The target was the cell shape determination protein CcmA from a Marinimicrobia bacterium.

Target sequence: MMFQSKNSSGMLTSIISKDVEINGDINISGDILIYGKISGNIQSTGIINTAQGSSVDGDIKAKKIFISGSINGNLDIMNKAIIESTGQLSGNIKAAIITIEEGAHFDGMCNMLKSSNESTVKKITAL

Starting binder sequence: NPPPSARRRRLSLEMSLEDDSRAVARVRLPDGRELTFYALRIEASSSNQRAALDELAQAEQDPARLRRLGAKLLRDFGLEVIGVQ

The two are predicted to dock like this:
């Protein structure tokens, strides 16, 4: 069962509340905010935000990811991956742009990918 | 007006490729200055498990130390620094 909310941009956003624990894979057409715990792989066509205190044990595919919680798994990100100051990642990152804030914990390898043929110049944008 | 605590920005490191062999890394310092590292992509060796950005922040007022620590950190990401601005 998926719960979605809209923001002012018209994009749909799913929210996994703090008390929720999911065992299984998640496929989302759109964005997701994760406050709870997920054991399984996540595939999103949009932006994933993991909140402080959240945990994901599994691999993630997304367009962008903002990490303030804990992730144990590999990331395959089309555009930008940001590990924020409270974020923790054990695993490898593939992304076109990788940003790591002071305080973040990252244990793994980075594999930067070329941008799509739309642009080879990287944009510096965070959500 | 932002609150005074908003002026305590955390240091950040952003990395991206310009092409198959060249990369750019930008270190944004807590005081708002930005250092740009130009690097060659080298073959990624084994794992590099950590970013030690605290050391860079502690060297905020020491340009030579920032350059050395930045180059050392970026080598862990498979980037051999060839210039800094």
């Amino acid at each position: 069962m998926m719960f979605q909310s809209k923001n002012s941009s018209g994009m749909l956003t799913s929210i996994i509340s703090k008390d929720v624990e999911i065992n299984g894979d998640i496929n989302i057409s759109g964005d997701i905010l994760i406050y709870g715990k997920i054991s399984g792989n996540i595939q999103s066509t949009g932006i994933i935000n993991t909140a402080q205190g959240s945990s994901v044990d599994g691999d993630i595919k997304a367009k962008k990811i903002f990490i303030s919680g804990s992730i144990n798994g590999n990331l395959d990100i089309m555009n930008k991956a940001i590990i924020e100051s409270t974020g923790q990642l054990s695993g490898n990152i593939k992304a076109a742009i990788i940003t790591i804030e002071e305080g973040a914990h990252f244990d793994g390898m980075c594999n930067m990918l070329k941008s799509s043929n739309e642009s080879t110049v990287k944009k510096i944008t965070a959500l | 007006n932002p609150p005074p605590s908003a002026r305590r920005r955390r240091l950040s490191l952003e990395m991206s490729l310009e092409d198959d062999s060249r990369a750019v890394a930008r270190v944004r310092l807590p005081d708002g200055r930005e250092l740009t590292f130009y690097a060659l992509r080298i073959e990624a060796s084994s794992s590099n498990q950590r970013a030690a950005l605290d050391e860079l922040a502690q060297a905020e007022q020491d340009p030579a130390r920032l350059r050395r620590l930045g180059a050392k950190l970026l080598r862990d990401f498979g980037l051999e620094v060839i210039g800094v601005q």

Nothing here was measured: all structures and outcomes are computational predictions.

## Variant 1: position 15

The binder received lysine in place of Met15, which had shared a backbone hydrogen bond with target Ile98 and rested against target Ile98 and Met112. The variant ranked far below the starting design, which remained the reference. It could not be placed reliably on the target, probably because a charged side chain suited this nonpolar patch poorly.

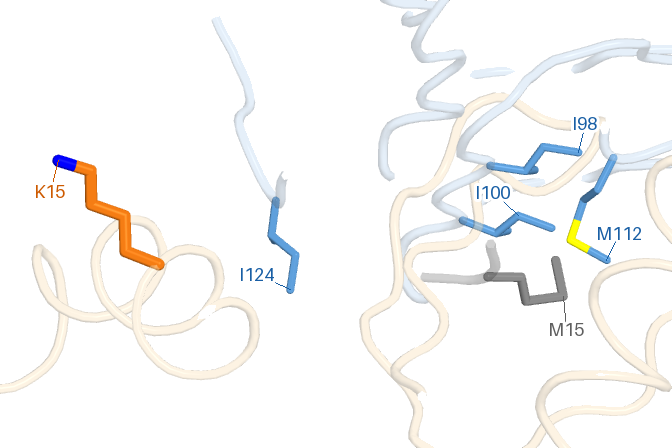
Lysine (orange) in place of binder Met15 (gray), overlaid on the earlier pose, with target Ile98, Ile100 and Met112 (blue). Dashes in these pictures mark polar contacts in a single prediction; the text counts only contacts that most of the models share.

## Variant 2: positions 49 and 77

Serine went in place of binder Gln49, which had grazed target Phe106, and leucine in place of Phe77, which had lain against target Ile100, Phe106 and Cys110. The pair scored about level with the reference and was not kept. Ser49 hydrogen-bonded to the backbone of target Phe106, the only partner Leu77 retained. Binder Leu17 reached target Leu113, while binder Asp20 lost its salt bridge to target Lys114. Gains and losses may have cancelled.

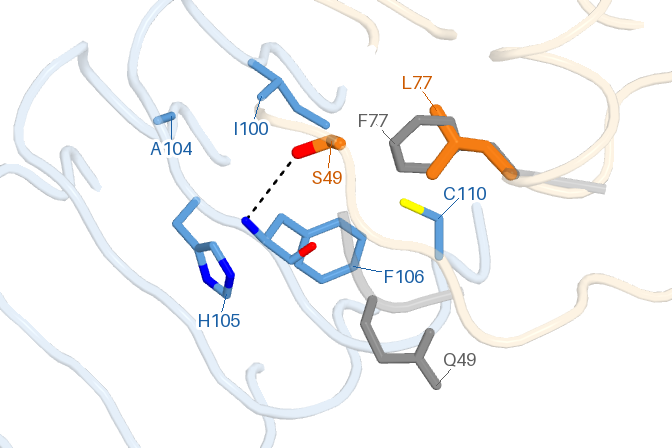
Serine and leucine in place of binder Gln49 and Phe77 near target Ile100, Phe106 and Cys110, with the old binder overlaid on the new pose.

## Variant 3: positions 49 and 66

This variant had leucine in place of Gln49, at the edge of target Phe106, and asparagine in place of Leu66, a second-helix residue without a consistent target partner. It underperformed heavily in silico, and no dependable binding arrangement emerged. Losing a helical leucine may have disturbed the binder's fold, though neither substitution was isolated.

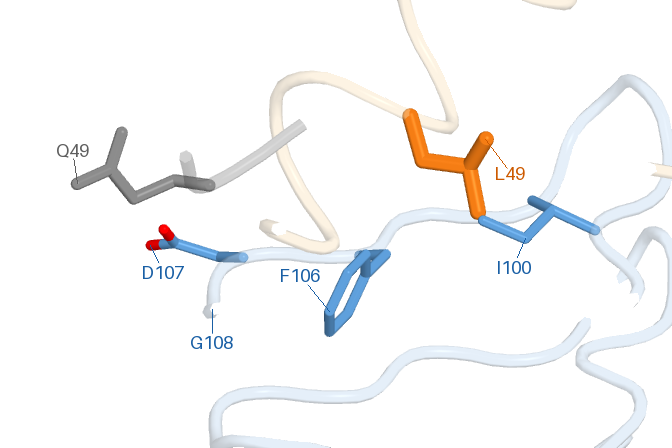
Leucine in place of binder Gln49, overlaid on the earlier pose near target Phe106, Asp107 and Gly108.

## Variant 4: positions 16 and 53

Glycine was put in place of binder Ser16, which had touched target Ile97, and tyrosine in place of Leu53, which had met target Ile100 and Glu102. The result scored far below the reference, with its position on the target unresolved. Glycine could have loosened the first strand, or the tyrosine ring could have crowded the interface.

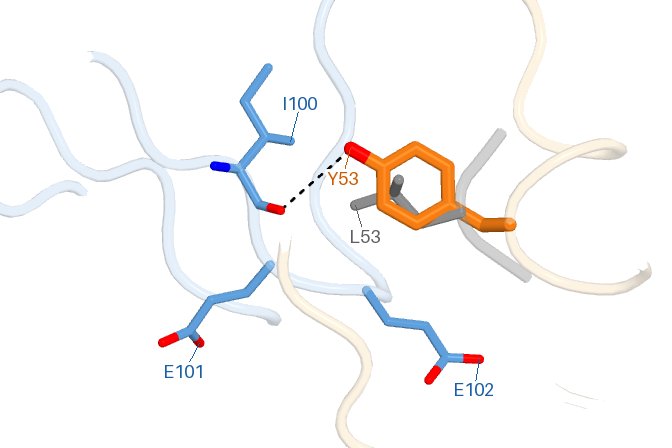
Tyrosine in place of binder Leu53, with target Ile100, Glu101 and Glu102.

## Variant 5: positions 45 and 46

A binder loop took lysine in place of Ser45 and arginine in place of Ser46. Both serines had only brushed target Met109. The variant outperformed the reference in silico and replaced it. Lys45 remained peripheral, but Arg46 settled against target Met109, and binder Leu17 gained contact with target Leu113. Arginine's longer reach may have helped, although the two substitutions were not tested separately.

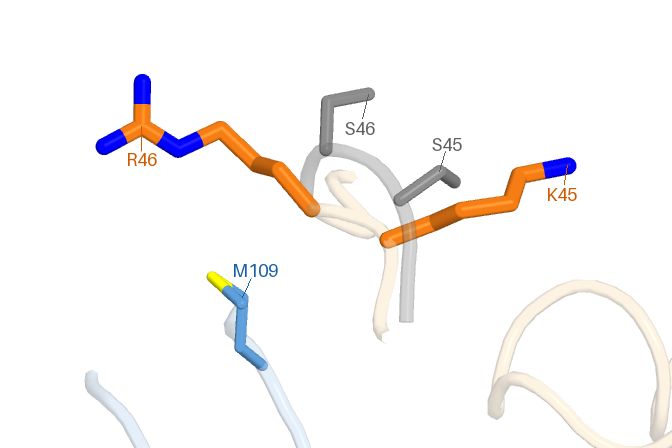
Lysine and arginine in place of binder Ser45 and Ser46, beside target Met109.

## Variant 6: positions 46 and 50

Alanine in place of binder Arg46, the neighbour of target Met109, was paired with tryptophan in place of Arg50, which had leaned on target His105. The ranking was essentially unchanged, and the reference stood. Trp50 covered target His105 and Phe106, but Ala46 hardly reached Met109, and binder Ser47 lost its backbone hydrogen bond to target Gly108. Added aromatic contact perhaps offset a less engaged loop.

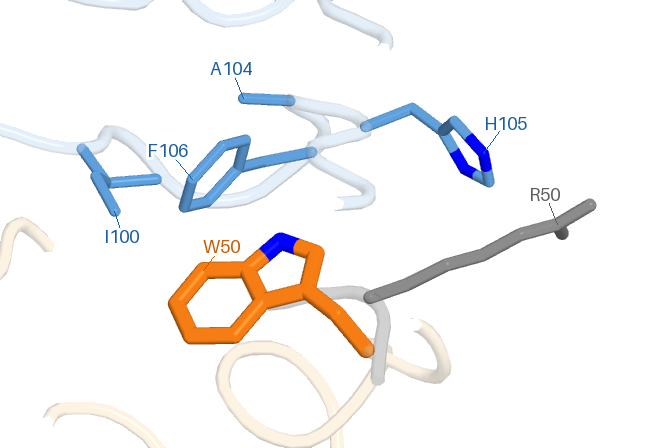
Tryptophan in place of binder Arg50, with target Ala104, His105 and Phe106.

## Variant 7: positions 13 and 14

The binder's first strand received proline in place of Leu13 and leucine in place of Glu14. Leu13 had paired its backbone with target Ile100, while Glu14 had formed a salt bridge with target Lys80 and touched target Ile97 and Thr99. The variant ranked much lower and gave no trustworthy complex. Proline lacks the amide hydrogen used in strand pairing, and leucine cannot form a salt bridge, so either could have been responsible.

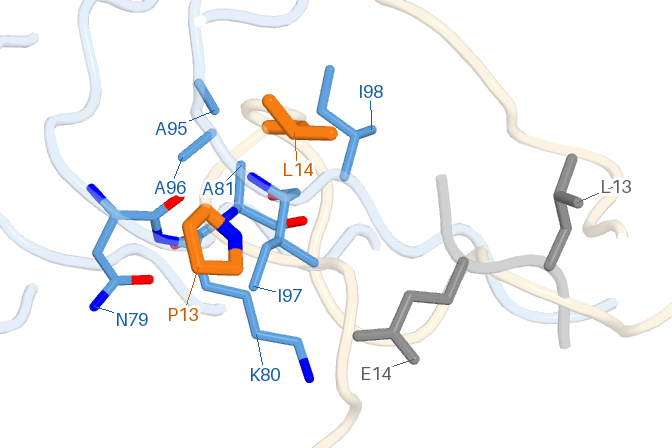
Proline and leucine in place of binder Leu13 and Glu14, overlaid on the earlier pose near target Lys80, Ile97 and Ile98.

## Variant 8: position 14

The only substitution was methionine in place of binder Glu14, the partner of target Lys80, Ile97 and Thr99. It scored far below the reference, and the model could not settle on a placement. Replacing the glutamate was thus damaging even without a neighbouring proline, suggesting that its charge pairing with target Lys80 mattered.

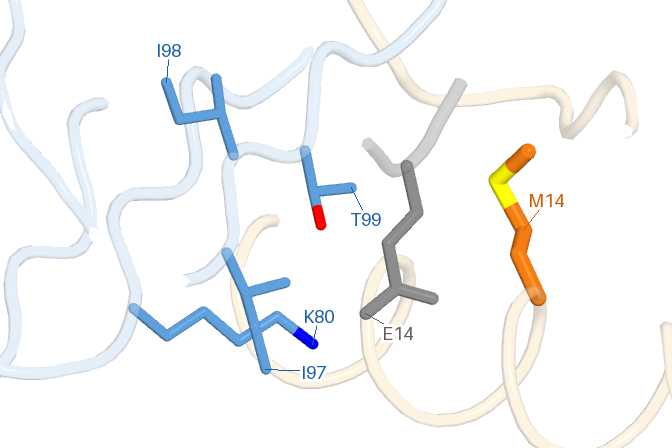
Methionine in place of binder Glu14, overlaid on the earlier pose near target Lys80, Ile97 and Thr99.

## Variant 9: positions 11 and 77

Aspartate went in place of binder Leu11, which had lain against target Glu102 and hydrogen-bonded to it through the backbone. Tyrosine went in place of binder Phe77, beside target Ile100, Phe106 and Cys110. In silico, the pair underperformed by a wide margin, leaving no reliable structure of the complex. Repulsion between aspartate and target Glu102 was one plausible cause, and a hydroxyl in a nonpolar patch another.

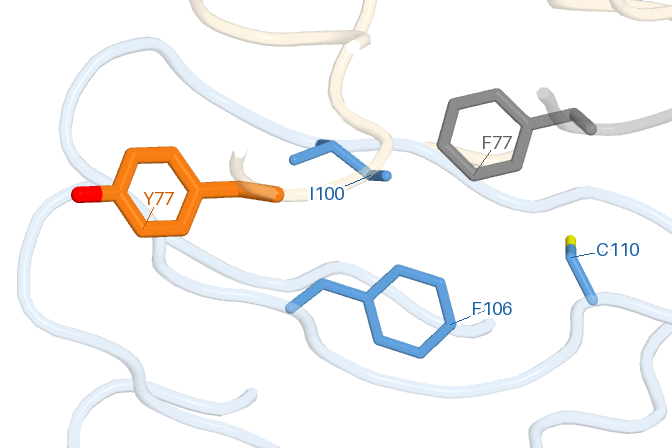
Tyrosine in place of binder Phe77, overlaid on the earlier pose near target Ile100, Phe106 and Cys110.

## Variant 10: positions 51 and 53

The binder's first helix carried methionine in place of Ala51 and tyrosine in place of Leu53. Both old residues had contacted target Ile100, and Leu53 also target Glu101 and Glu102. This variant ranked lower than the reference. Tyr53 kept the leucine's partners and binder Gln49 gained contact with target Phe106, but Met51 made no lasting target contact. The larger side chains may have fitted poorly around target Ile100.

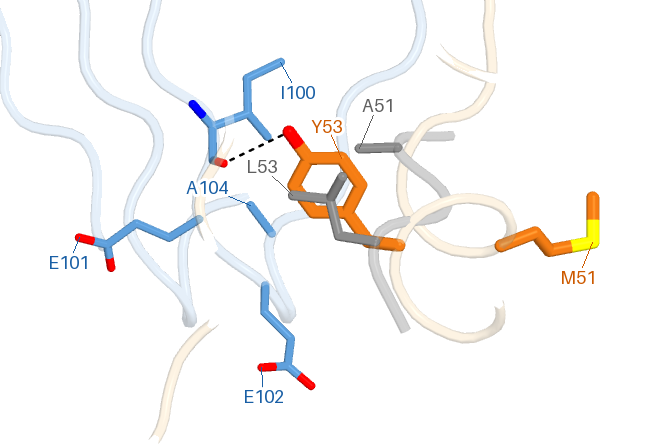
Methionine and tyrosine in place of binder Ala51 and Leu53, with target Ile100, Glu101 and Glu102.

## Variant 11: position 11

Tryptophan was tried in place of binder Leu11, which had nestled against target Glu102 and hydrogen-bonded to it. The variant scored far below the reference. Trp11 preserved those interactions and added target Glu101, while binder Leu53 lost touch with target Glu102. The bulky ring may have crowded this corner, but the contacts did not explain so large a drop.

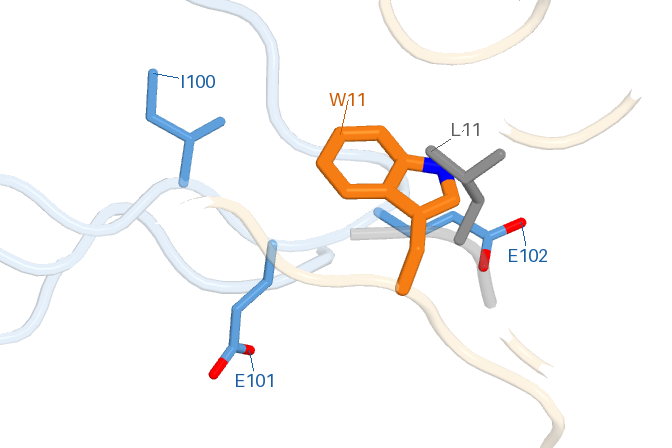
Tryptophan in place of binder Leu11, with target Ile100, Glu101 and Glu102.

## Variant 12: positions 12 and 77

Valine in place of binder Ser12, which had met target Glu101, accompanied leucine in place of Phe77, which had met target Ile100, Phe106 and Cys110. Ranking higher, the variant became the reference. Val12 skimmed target Thr99, Ile100 and Glu101, and Leu77 retained only Phe106. Binder Arg10 and Gln49 gained contacts with target Glu101 and Phe106, respectively. Valine's preference for strands may have contributed, since Leu77 had brought no net gain in variant 2, though that comparison involved other differences.

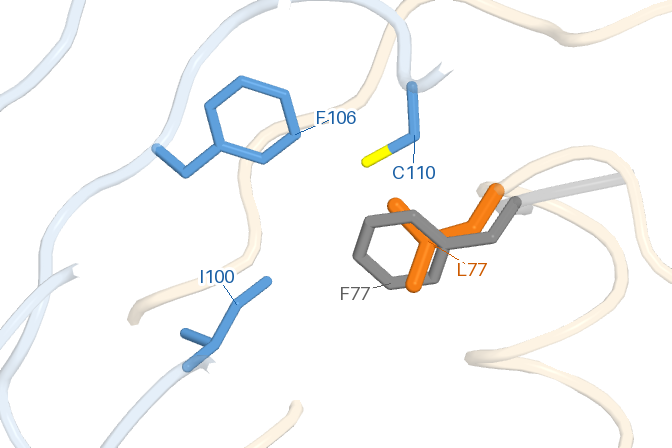
Leucine in place of binder Phe77, with target Ile100, Phe106 and Cys110.

## Variant 13: position 49

Alanine went in place of binder Gln49, which by now rested on target Phe106 and shared a backbone hydrogen bond with it. The variant scored above the reference and was carried forward. Ala49 kept the hydrogen bond, and no added contact accounted for the gain. A small, helix-favoring residue may have supported that close backbone approach.

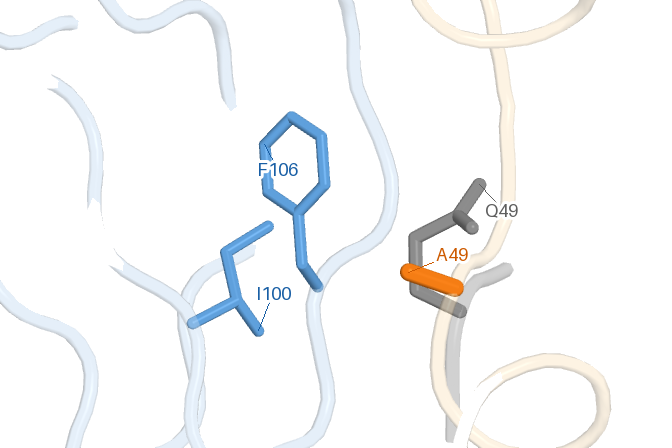
Alanine in place of binder Gln49, with target Ile100 and Phe106.

## Variant 14: position 17

The binder took methionine in place of Leu17, then in contact with target Met112 and Lys114. Variant and reference ranked about equally, so leucine stayed. Met17 added target Leu113, and binder Arg50 hydrogen-bonded to the backbone of target Gly103. Either nonpolar side chain appeared adequate, as the extra contacts brought no clear advantage.

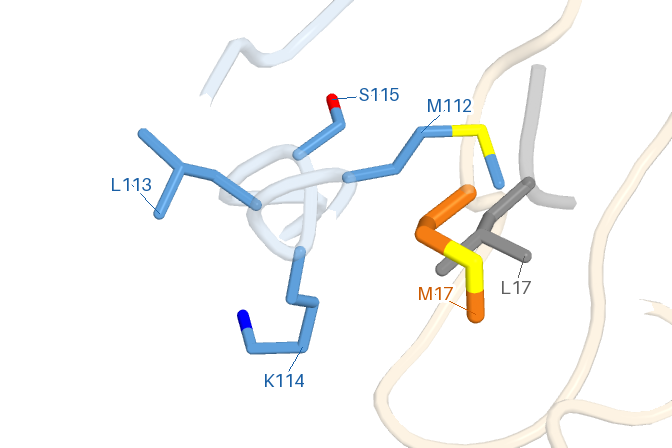
Methionine in place of binder Leu17, with target Met112, Leu113 and Lys114.

## Variant 15: positions 16 and 47

Alanine was put in place of binder Ser16, next to target Ile97, and valine in place of Ser47, which had hydrogen-bonded to target Gly108 through both backbone and side chain. The pair outperformed the reference in silico, and both were kept. Val47 preserved the backbone bond and pressed against target Phe106, while Ala16 made only glancing contacts. Binder Arg50 gained a hydrogen bond to the backbone of target Gly103, and binder Leu53 lost contact with target Glu102. Nonpolar cover for Phe106 was a plausible benefit, but valine's share was not isolated.

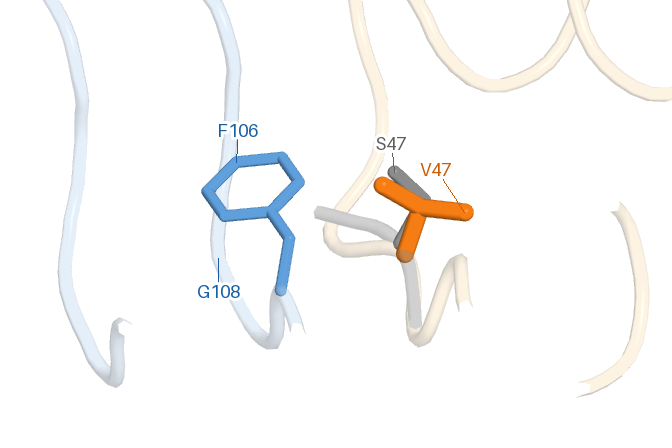
Valine in place of binder Ser47, with target Phe106 and Gly108.

## Variant 16: position 17

Serine went in place of binder Leu17, which now lay against target Met112 and Leu113. It scored on a par with the reference and was not adopted. Ser17 touched target Met112 and Lys114 and hydrogen-bonded to the backbones of target Ala96 and Leu113, while binder Arg41 reached Met112. Polar bonds apparently made up for the lost nonpolar bulk.

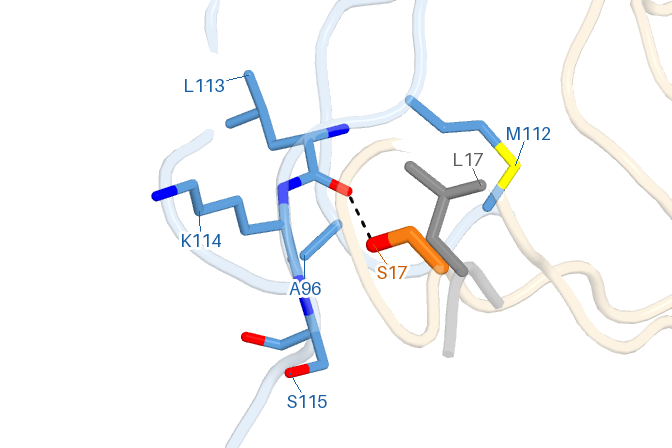
Serine in place of binder Leu17, with target Ala96, Met112, Leu113 and Lys114.

## Variant 17: positions 10 and 44

Lysine in place of binder Arg10, which had touched target Ser85, was combined with isoleucine in place of Ala44, which had grazed target Met109 and Cys110. The variant ranked far lower. Lys10 stayed against Ser85 and added a hydrogen bond to it, while Ile44 brushed only Met109. These small contact changes left the loss unexplained.

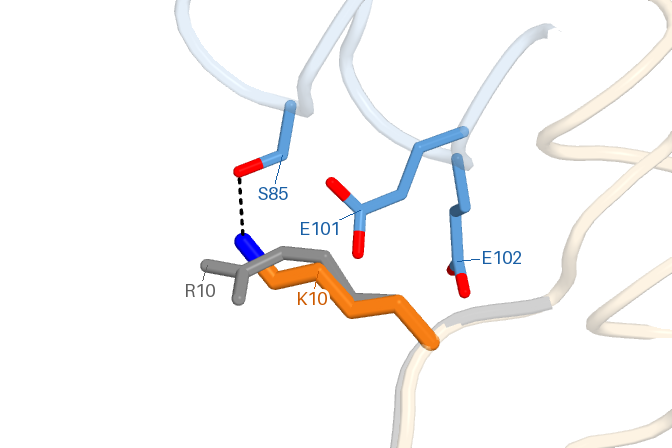
Lysine in place of binder Arg10, with target Ser85, Glu101 and Glu102.

## Variant 18: positions 20 and 46

The binder received tyrosine in place of Asp20 and threonine in place of Arg46. In the reference, Asp20 formed a salt bridge with target Lys114, and Arg46 formed one with target Asp107 while touching target Gly108. The variant underperformed severely in silico and had no credible docked arrangement. Removing both charge pairs may have been too costly, although variants 2 and 6 had tolerated losing the Asp20 bridge and Arg46, respectively.

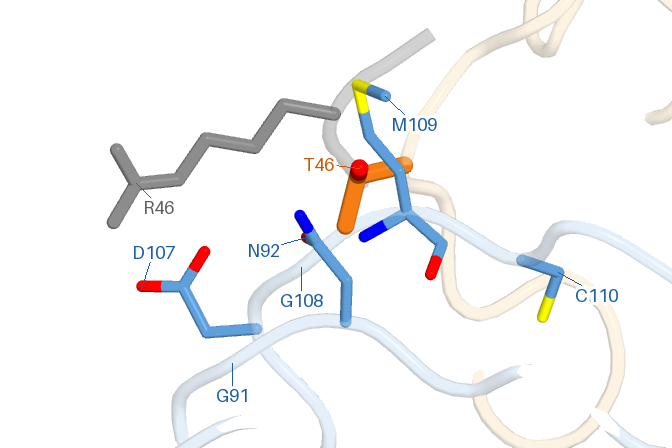
Threonine in place of binder Arg46, overlaid on the earlier pose near target Asp107, Gly108 and Met109.

## Variant 19: positions 11 and 57

Aspartate went in place of binder Leu11 and valine in place of Ala57. Both old residues had contacted target Glu102, with Leu11 also hydrogen-bonding to it through the backbone. The result scored far below the reference. Asp11 moved to target Thr99, binder Val12 paired with the backbone of target Ile100, and binder Arg10 left target Ser85, while Val57 scarcely reached Glu102. The strand seemed to have slipped out of register, possibly because target Glu102 repelled the aspartate, which would also fit variant 9.

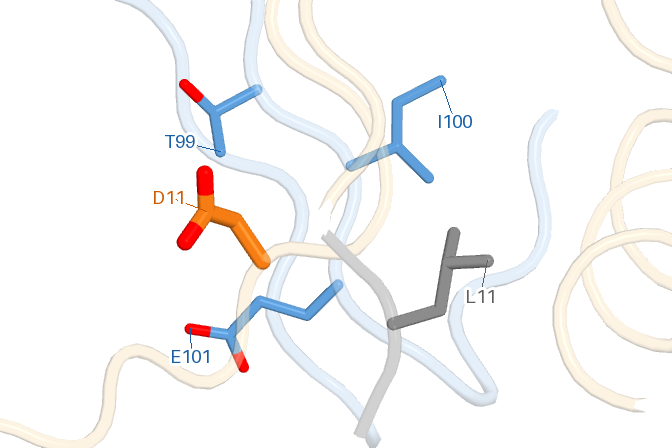
Aspartate in place of binder Leu11 near target Thr99, Ile100 and Glu101, with the old binder overlaid on the new pose.

## Final design

Variant 15 was the best overall, ranking far above the start with a confidently predicted interface. It carried Val12, Ala16, Lys45, Arg46, Val47, Ala49 and Leu77.

Final binder sequence: NPPPSARRRRLVLEMALEDDSRAVARVRLPDGRELTFYALRIEAKRVNARAALDELAQAEQDPARLRRLGAKLLRDLGLEVIGVQ

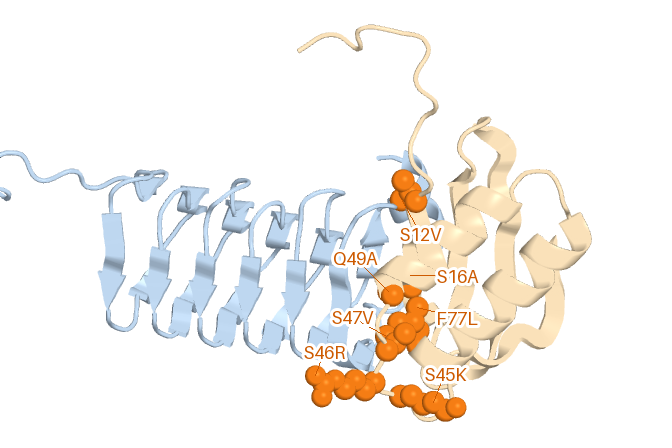
The final complex, with the target pale blue, the binder pale orange and the side chains that differ from the start as orange spheres.

## What the target wanted from a binder

The predictions favored a binder strand running along the target's backbone, with binder Leu11, Leu13 and Met15 hydrogen-bonded to target Glu102, Ile100 and Ile98, respectively. Moderately sized nonpolar side chains suited positions 11 and 15, and glutamate suited position 14, opposite target Lys80. Binder position 17 was permissive, accepting leucine, methionine or serine.

A second patch centred on target Phe106. Here the best design used compact nonpolar residues, Val47, Ala49 and Leu77, with backbone bonds from Val47 to target Gly108 and from Ala49 to Phe106. Nearby, binder Leu53 covered target Ile100 and binder Arg50 engaged target Gly103 and His105. Salt bridges joined binder Asp20 and Arg46 to target Lys114 and Asp107. Of the retained substitutions, only Ala49 was shown to help on its own.

The predictions disfavored lysine at binder position 15, methionine at 14 and tryptophan at 11, each tested alone. Paired substitutions argued less directly against aspartate at 11, proline or glycine in the first strand, tyrosine at 53 and removing both loop salt bridges together. Extra contacts did not reliably raise the ranking, and every gain left the strand pairing and the salt bridge to target Lys80 intact.